# Exploring replacements in a minibinder against a DUF1573 protein

The target is a DUF1573 domain-containing protein from Bacteroidota.

Target sequence: MKQFFAACALMLGIVSMSVAQEVVTGPSISLDKDVHDYGTIQQGANGACEFTVTNSGTEPLIISRCKGSCGCTVPQCEKSPIAPGNTSAITVKYDTKRIGPINKSVTITSNASNEPTKVIRIKGKVEASDLGNSGGIPVKQPAAGAPTTGKQ

Starting binder sequence: GLSKEEIVKLMKLLGAEQLSFFIEPFEELNEKDMIEGIDETVNYFGNKKYARYLLYFLDDVEYMTDSPKVKRVIKRNKRRVRRLLQ

A model of the two together, with the target as the first chain:
């Protein structure tokens, strides 16, 4: 009985040492999701969505840049340092005047030790709407020289 | 990263509606390969049916680049694509 008890204590000691070496230090970025799916939405629908950032580390998380993969995808990120354990929102707005598939990304650059460059994505599909074009103007983005919704 | 040839091959396989997947791979190309890739993409997809997706693609590449030379190539190709709609 005494020899069996001593063997169990040694096994527990080895496990404790292994766990202690997994401590995460520094800023750490964690997101509630990597992808937002709009599903199928109508042209002109609200293109806003939100990602929740958590600093899962031990030091302040500083996001230095948020950039969309196009002018059609506009992120807004917290400029102030995010304290350990705190959250912040990243709002992403897609230009729903664009008809067709949504396949865009936002690159988040930070001082995070785990992922200093983090990519999040939006997906979905914008369907054409004829209801707003009773003036007979099936047009593209205004930058292409014509309105997309038949007004302006 | 992917080569210009690999990117263009994948674009052709996936079709014009999926061109938005290739903006980030294009960002990794050097200036010469980016210009060649743009020209090849517009040449292959250059018809009235795909013009909308080509214009989205060209706008997106223009957004990501700081190269005046690439921007000039994009403007040329936007004119070519817009002529398909006339």
């Amino acid at each position: 009985m005494k020899q069996f008890f001593a063997a169990c204590a040694l096994m527990l000691g080895i496990v404790s040492m292994s766990v202690a070496q997994e401590v995460v230090t520094g800023p750490s970025i964690s997101l509630d999701k990597d992808v937002h799916d709009y599903g199928t939405i109508q042209q002109g629908a609200n293109g806003a969505c939100e990602f929740t950032v958590t600093n899962s580390g031990t030091e302040p998380l500083i996001i230095s840049r948020c950039k969309g993969s196009c002018g059609c995808t506009v992120p807004q990120c917290e400029k102030s340092p995010i304290a350990p354990g705190n959250t912040s929102a990243i709002t992403v707005k897609y230009d729903t005047k664009r008809i067709g598939p949504i396949n865009k990304s936002v690159t988040i650059t930070s001082n995070a030790s785990n992922e200093p460059t983090k990519v999040i994505r939006i997906k979905g599909k914008v369907e054409a709407s004829d209801l707003g074009n009773s003036g007979g103007i099936p047009v593209k983005q205004p930058a292409a020289g014509a309105p997309t919704t038949g007004k302006q | 990263g992917l080569s210009k040839e690999e990117i263009v091959k994948l674009m052709k396989l996936l079709g014009a509606e999926q061109l938005s997947f290739f903006i980030e791979p294009f960002e990794e190309l050097n200036e010469k390969d980016m210009i060649e890739g743009i020209d090849e993409t517009v040449n292959y997809f250059g018809n009235k049916k795909y013009a909308r997706y080509l214009l989205y693609f060209l706008d997106d590449v223009e957004y990501m680049t700081d190269s005046p030379k690439v921007k000039r190539v994009i403007k040329r190709n936007k004119r070519r694509v817009r002529r398909l709609l006339q």

All structures and binding effects described here are computed predictions, not measurements.

## A51Q + Y56W + Y63L

On binder helix 4, Ala51 has no lasting target contact. Tyr56 rests against target Arg98 and hydrogen-bonds to the Ile99 backbone, while Tyr63 covers target Lys67, Ser69, Cys70 and Gly71. What happens when they become glutamine, tryptophan and leucine?

Prediction: The mutant is predicted to strongly destabilize the complex, so the starting design remains the running best. No reliable binding arrangement emerges. Losing the tyrosines is a plausible cause, though their effects cannot be separated.

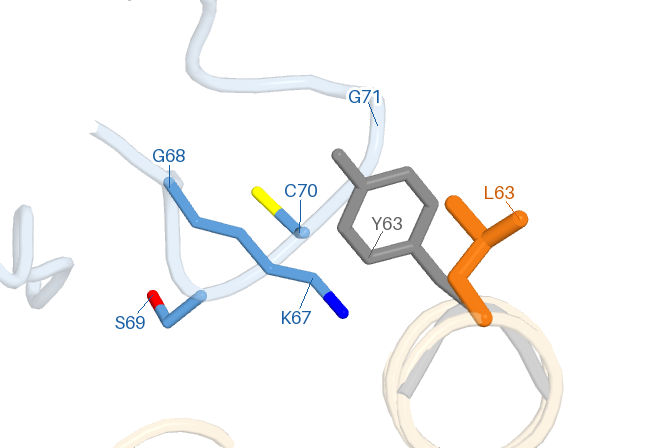
Y63L is overlaid on the earlier pose beside target Lys67 to Gly71, with the old side chain gray, the new one orange and target residues blue. Only one of the repeated predictions is pictured each time, with dashes for its possible hydrogen bonds; the description keeps to bonds found in a majority of the models.

## E27M

Binder Glu27 sits on helix 2 without a steady partner on the target. Does an uncharged, hydrophobic methionine make a difference?

Prediction: This replacement is predicted to stabilize the complex, and it joins the running best. Met27 makes no lasting target contact either, so direct contacts do not explain the gain.

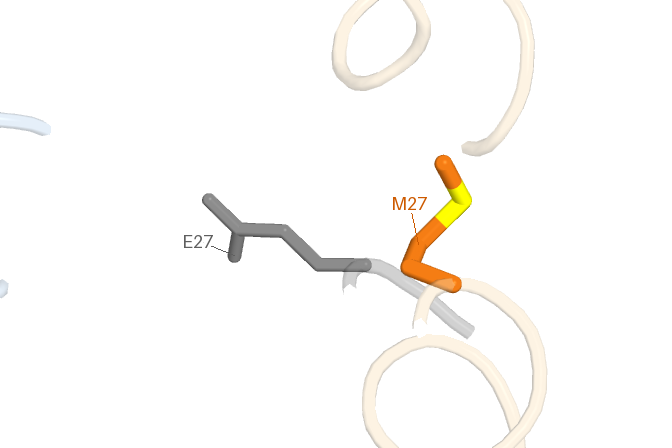
E27M is shown with no target residue near enough to draw.

## F21L + D59A + D60L

Phe21 on binder helix 2 leans on target Asn103. On helix 4, Asp59 grazes target Arg98, while Asp60 touches target Cys70 and forms salt bridges with Arg98 and Lys104. How do leucine, alanine and leucine fare in their places?

Prediction: Together they are predicted to destabilize the complex severely, leaving its geometry uncertain. Neither alanine nor leucine can pair with a positive charge, so lost salt bridges probably contribute.

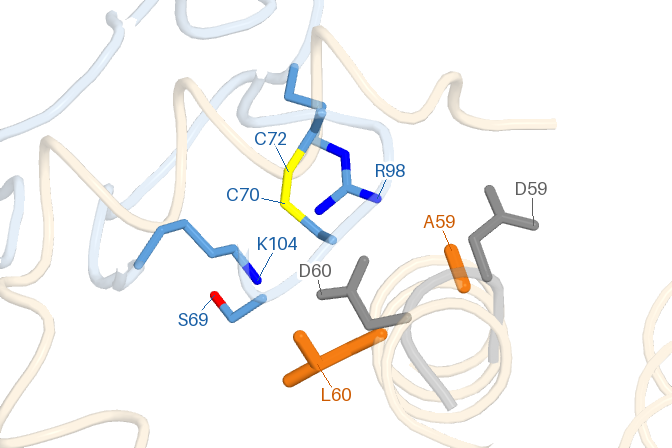
D60L and D59A are superimposed on the earlier pose near target Cys70, Arg98 and Lys104.

## F21Q + Y56Q + D60W

Binder Phe21 meets target Asn103, Tyr56 engages target Arg98 and Ile99, and Asp60 pairs with target Arg98 and Lys104. What if both aromatics become glutamine and the aspartate becomes tryptophan?

Prediction: A large destabilization is predicted, and the binder cannot be placed with confidence. The mutant removes both ring surfaces and a negative charge, any of which could matter.

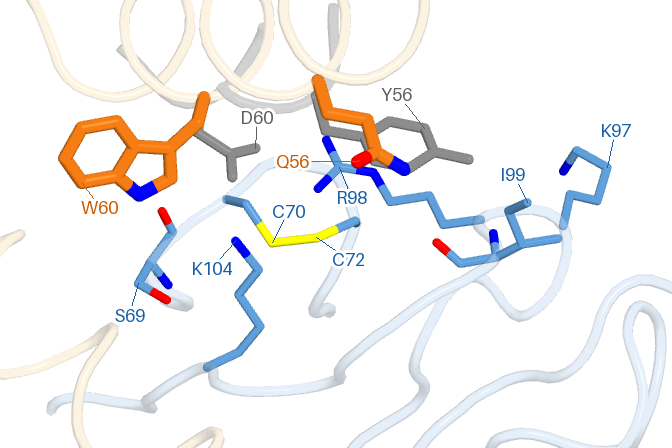
D60W and Y56Q are laid over the earlier pose near target Cys70, Arg98, Ile99 and Lys104.

## E24W + Y56E + Y63Q

Glu24 on binder helix 2 hydrogen-bonds to target Ser105 and forms a salt bridge with Arg121, both on strands. Binder Tyr56 and Tyr63 lie against the target loops around Arg98 and Cys70. What do tryptophan, glutamate and glutamine do here?

Prediction: They are predicted to greatly destabilize the complex, with no dependable pose. A likely reason is that both contacting helices lose interactions at once.

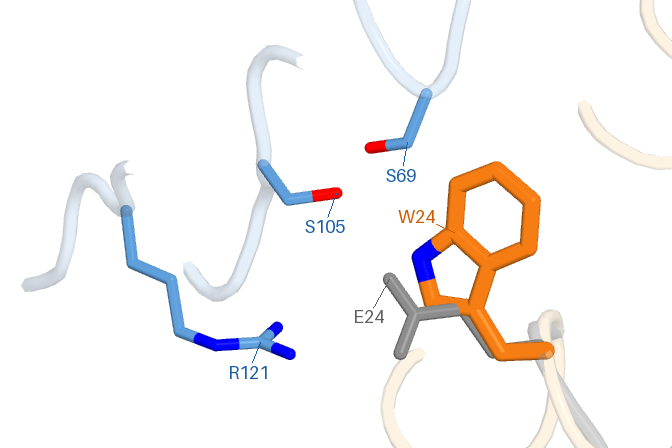
E24W is overlaid on the earlier pose beside target Ser69, Ser105 and Arg121.

## D60W

Binder Asp60 lies against target Cys70, within reach of the positive charges of Arg98 and Lys104. What does tryptophan do as the only replacement?

Prediction: On its own, it is predicted to strongly destabilize the complex, and no convincing arrangement remains. This isolates position 60 as sensitive. The site probably suits a small, negative side chain, although lost charge and added bulk cannot be told apart.

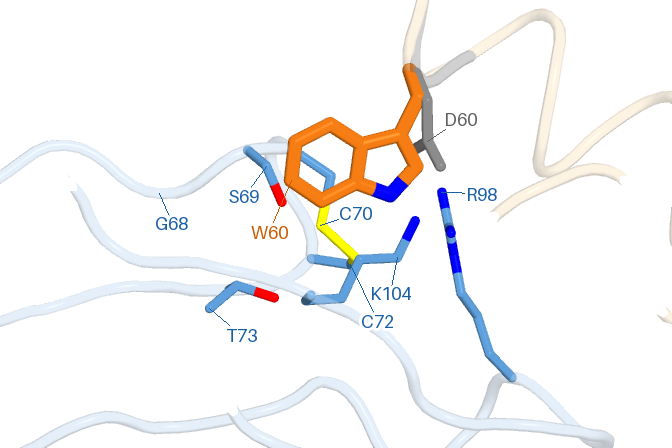
D60W is placed on the earlier pose among target Ser69, Cys70, Cys72, Arg98 and Lys104.

## S20K + Y56E + Y63W

In the running best, Ser20 on helix 2 only brushes target Asn103 and Lys104. Binder Tyr56 contacts target Arg98 and Ile99, and Tyr63 covers the target's Cys70 loop. How does the complex respond to lysine, glutamate and tryptophan?

Prediction: The mutant is predicted to destabilize it sharply, leaving no trustworthy contacts to inspect. Beyond the loss of the tyrosines, binder Lys20 may repel target Lys104.

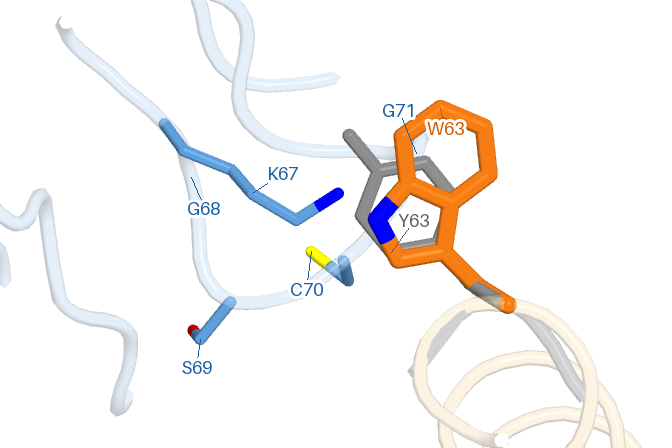
Y63W is superimposed on the earlier pose alongside target Lys67 to Gly71.

## S20Q + E24N + Y53R

Binder Ser20 lightly touches target Asn103 and Lys104, and Glu24 bonds with target Ser105 and Arg121. Tyr53 on helix 4 skims target Ile99, Gly100 and Pro101. What follows when they become glutamine, asparagine and arginine?

Prediction: The complex is predicted to be heavily destabilized, with the binder's placement unresolved. Removing an acid and adding a base may suit this positively charged target surface poorly.

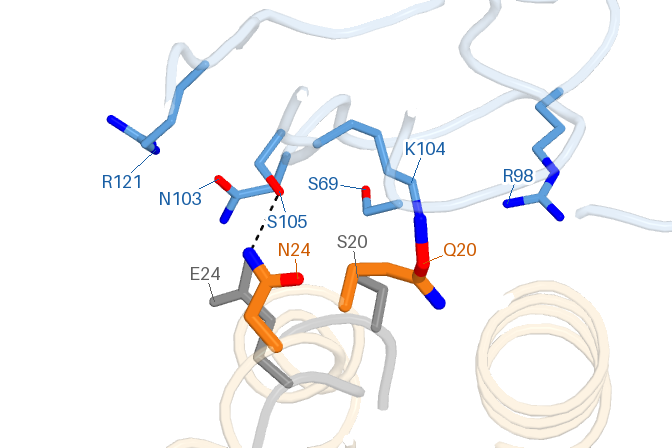
E24N and S20Q appear with target Asn103, Lys104, Ser105 and Arg121.

## E17F + F21Q + E24D

Along binder helix 2, Glu17 touches target Pro101, Phe21 touches target Asn103, and Glu24 reaches target Ser105 and Arg121. What is the effect of phenylalanine, glutamine and aspartate?

Prediction: This combination is predicted to destabilize the complex. Phe17 and Gln21 keep their predecessors' partners, and Asp24 retains the salt bridge but loses the hydrogen bond to target Ser105. Aspartate is one carbon shorter than glutamate, so reduced reach may be part of the cost.

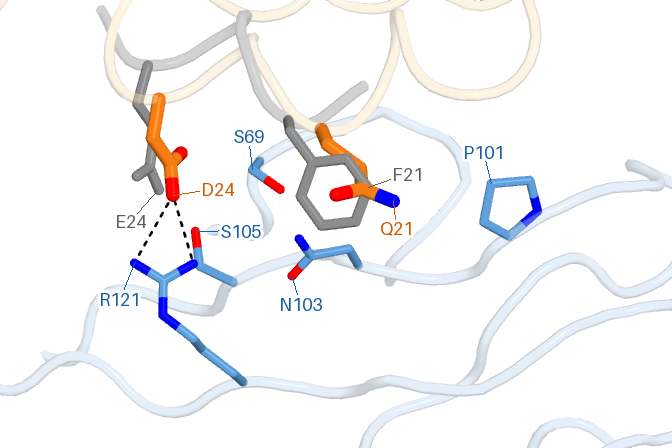
E24D and F21Q are shown near target Pro101, Asn103, Ser105 and Arg121.

## E17D + Y56E + V70I

Binder Glu17 rests on target Pro101, Tyr56 meets target Arg98 and Ile99, and Val70 on helix 5 has no regular target contact. How do aspartate, glutamate and isoleucine compare?

Prediction: They are predicted to strongly destabilize the complex, and no clear pose results. Y56E is the least conservative replacement and the likeliest culprit. A negative charge near target Arg98 may be a poor substitute for a ring lying against it.

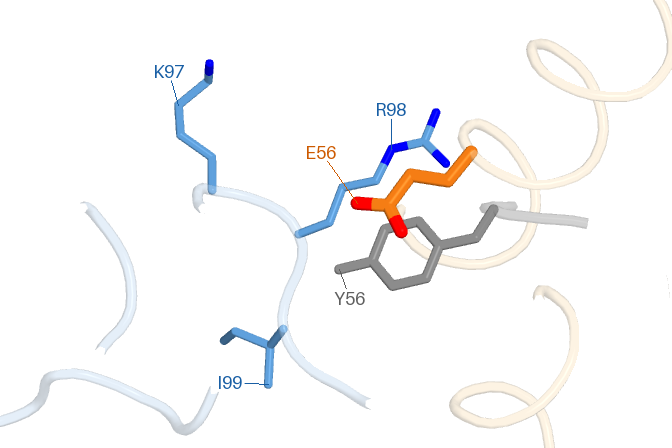
Y56E is shown beside target Lys97, Arg98 and Ile99.

## F21T + T41I + M64N

Binder Phe21 contacts target Asn103, and Met64 on helix 4 lies against target Ser69. Thr41 on helix 3 has no steady target partner. What happens with threonine at 21, isoleucine at 41 and asparagine at 64?

Prediction: The mutant is predicted to stabilize the complex, and all three replacements join E27M in the running best. Asn64 hydrogen-bonds to target Lys67 and the Ser69 backbone, Thr21 settles against target Pro101, and Ile41 makes no lasting contact. The backbone of binder Ser20 also gains a hydrogen bond to target Lys104. The new polar contacts plausibly help, but no replacement can take sole credit.

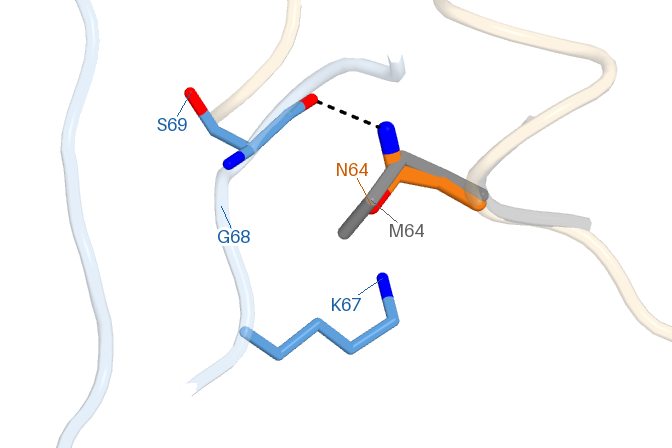
M64N is shown next to target Lys67, Gly68 and Ser69.

## E17L + Y56F + Y63F

Binder Glu17 now only grazes target Pro101. Tyr56 lies against target Arg98, bonds to it through backbone, and hydrogen-bonds to the target's Ile99 backbone. Tyr63 covers the target's Cys70 loop. What if Glu17 becomes leucine and both tyrosines become phenylalanine?

Prediction: A large destabilization of the complex is predicted. Leu17 still grazes the proline and both rings keep their packing, but position 56 loses its hydrogen bonds, and binder Arg52 loses contact with target Ile99. This suggests that the Tyr56 hydroxyl matters, though it is not tested alone.

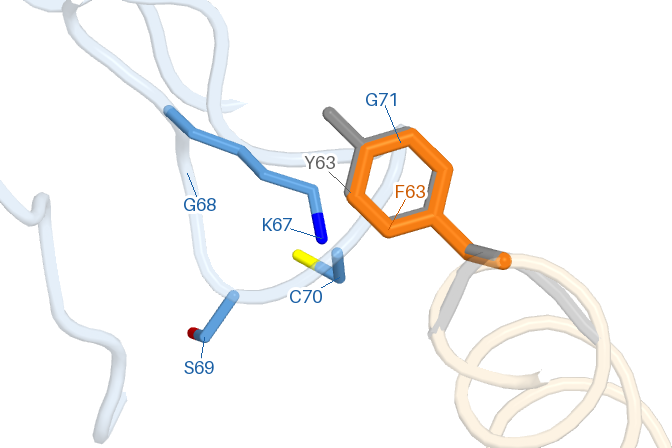
Y63F appears alongside target Lys67 to Gly71.

## E17F + T21R + Y63K

Binder Glu17 brushes target Pro101, Thr21 sits against that same proline, and Tyr63 spans target Lys67 and Ser69 to Gly71. What do phenylalanine, arginine and lysine bring?

Prediction: They are predicted to severely destabilize the complex, with no reliable placement of the binder. The added positive charges may be repelled by the target's lysines and arginines, and losing the ring at 63 may add to the cost.

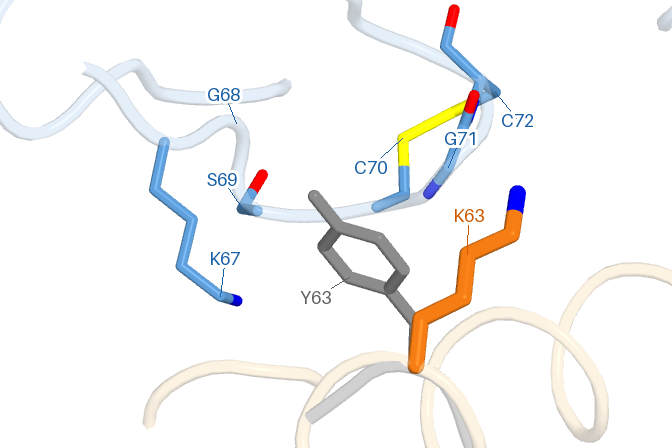
Y63K is overlaid on the earlier pose beside target Lys67 to Cys72.

## L14Q + N47K + K48R

Binder Leu14 on helix 1, Asn47 in a loop and Lys48 on helix 4 all lack persistent target contacts. Does changing them to glutamine, lysine and arginine matter?

Prediction: This set is predicted to stabilize the complex and is carried into the running best. None of the new side chains steadily touches the target, but binder Gln18 now rests on target Pro101. A small adjustment of helix 2 is possible, though the contacts leave the cause open.

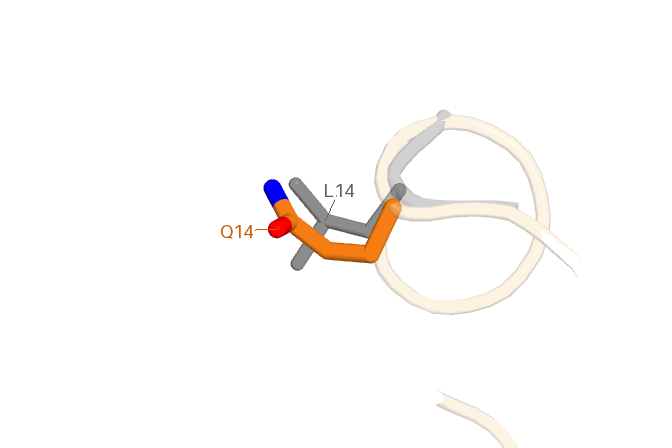
L14Q is shown with no target residue close enough to include.

## A16P + S20N + M34T

Binder Ser20 now hydrogen-bonds to target Arg98 and Lys104, and its backbone also bonds to that lysine. Ala16 on helix 2 and Met34 on helix 3 have no steady target partners. What comes of proline at 16, asparagine at 20 and threonine at 34?

Prediction: The mutant is predicted to greatly destabilize the complex. The binder shifts, and Asn20 keeps only the backbone bond. Binder Gln18 and Tyr53 lose touch with target Pro101 and Ile99, respectively. Asparagine may fit poorly in serine's place, or proline may alter the helix.

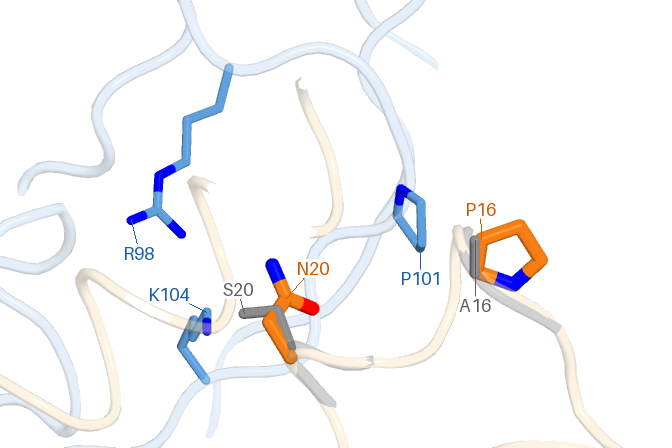
S20N and A16P are shown near target Arg98, Pro101 and Lys104, with the old binder laid onto the new pose.

## K4F + T21Q + N30S

Binder Thr21 nestles against target Pro101 and Asn103, while Lys4 on helix 1 and Asn30 in a loop make no lasting target contact. How does a mutant with phenylalanine at 4, glutamine at 21 and serine at 30 fare?

Prediction: It is predicted to destabilize the complex, so the running best stands. Gln21 touches only target Asn103. Binder Gln18 leaves target Pro101, and the Ser20 side chain loses its bonds to target Arg98 and Lys104. The longer glutamine may disturb how its neighbors sit.

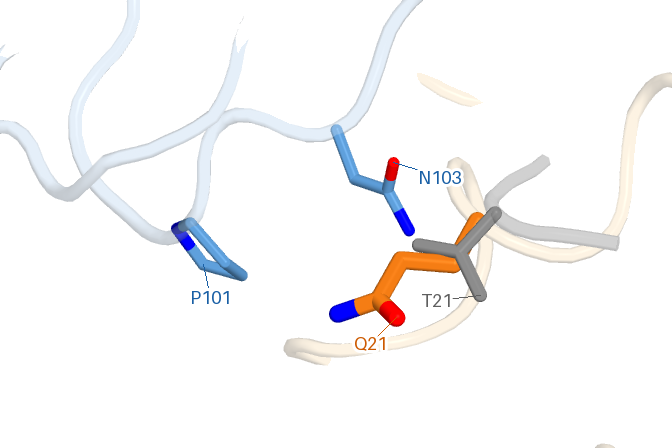
T21Q is shown beside target Pro101 and Asn103.

## The overall best: L14Q + F21T + E27M + T41I + N47K + K48R + M64N

Together, these replacements are predicted to greatly stabilize the complex relative to the starting design, and the interface is modelled with confidence.

Final binder sequence: GLSKEEIVKLMKLQGAEQLSTFIEPFMELNEKDMIEGIDEIVNYFGKRKYARYLLYFLDDVEYNTDSPKVKRVIKRNKRRVRRLLQ

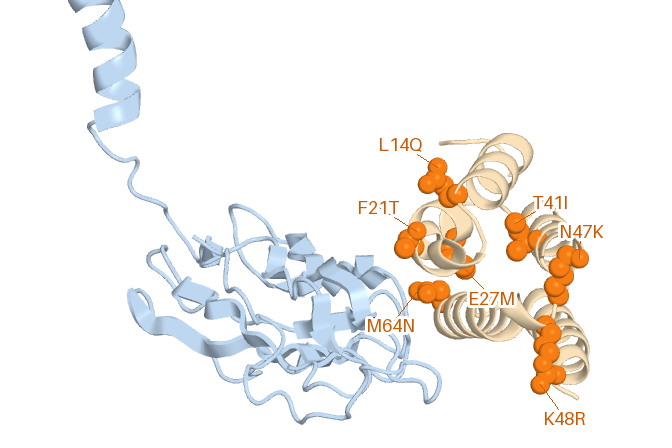
The whole final complex is shown with the target pale blue, the binder pale orange and side chains that differ from the start as orange spheres.

## What this target wants from a binder

The predictions favor a binder that meets this positively charged site with acids, tyrosines and compact polar side chains on helices 2 and 4.

On helix 4, the clearest case is Asp60, which pairs with target Arg98 and Lys104. Tyr56 offers a ring to target Arg98 and a hydrogen bond to the Ile99 backbone, while Arg52 and Tyr53 also lie against that isoleucine. Tyr63 gives the target's Cys70 loop a broad aromatic surface, and Asn64 bonds to the backbone of target Ser69.

On helix 2, the predictions favor a small serine at 20 for bonding to target Arg98 and Lys104, and a compact threonine at 21 that joins Gln18 against target Pro101. Glutamate at 24 has the length to reach both target Ser105 and Arg121. Positions without direct contacts also deserve attention, as E27M shows.

The predictions argue against bulky hydrophobic residues at 60, replacing the tyrosines at 56 and 63, shortening or neutralizing Glu24, and long or positive side chains at 20 and 21. Apart from D60W, these cautions come from combined replacements, so each is an inference about its position.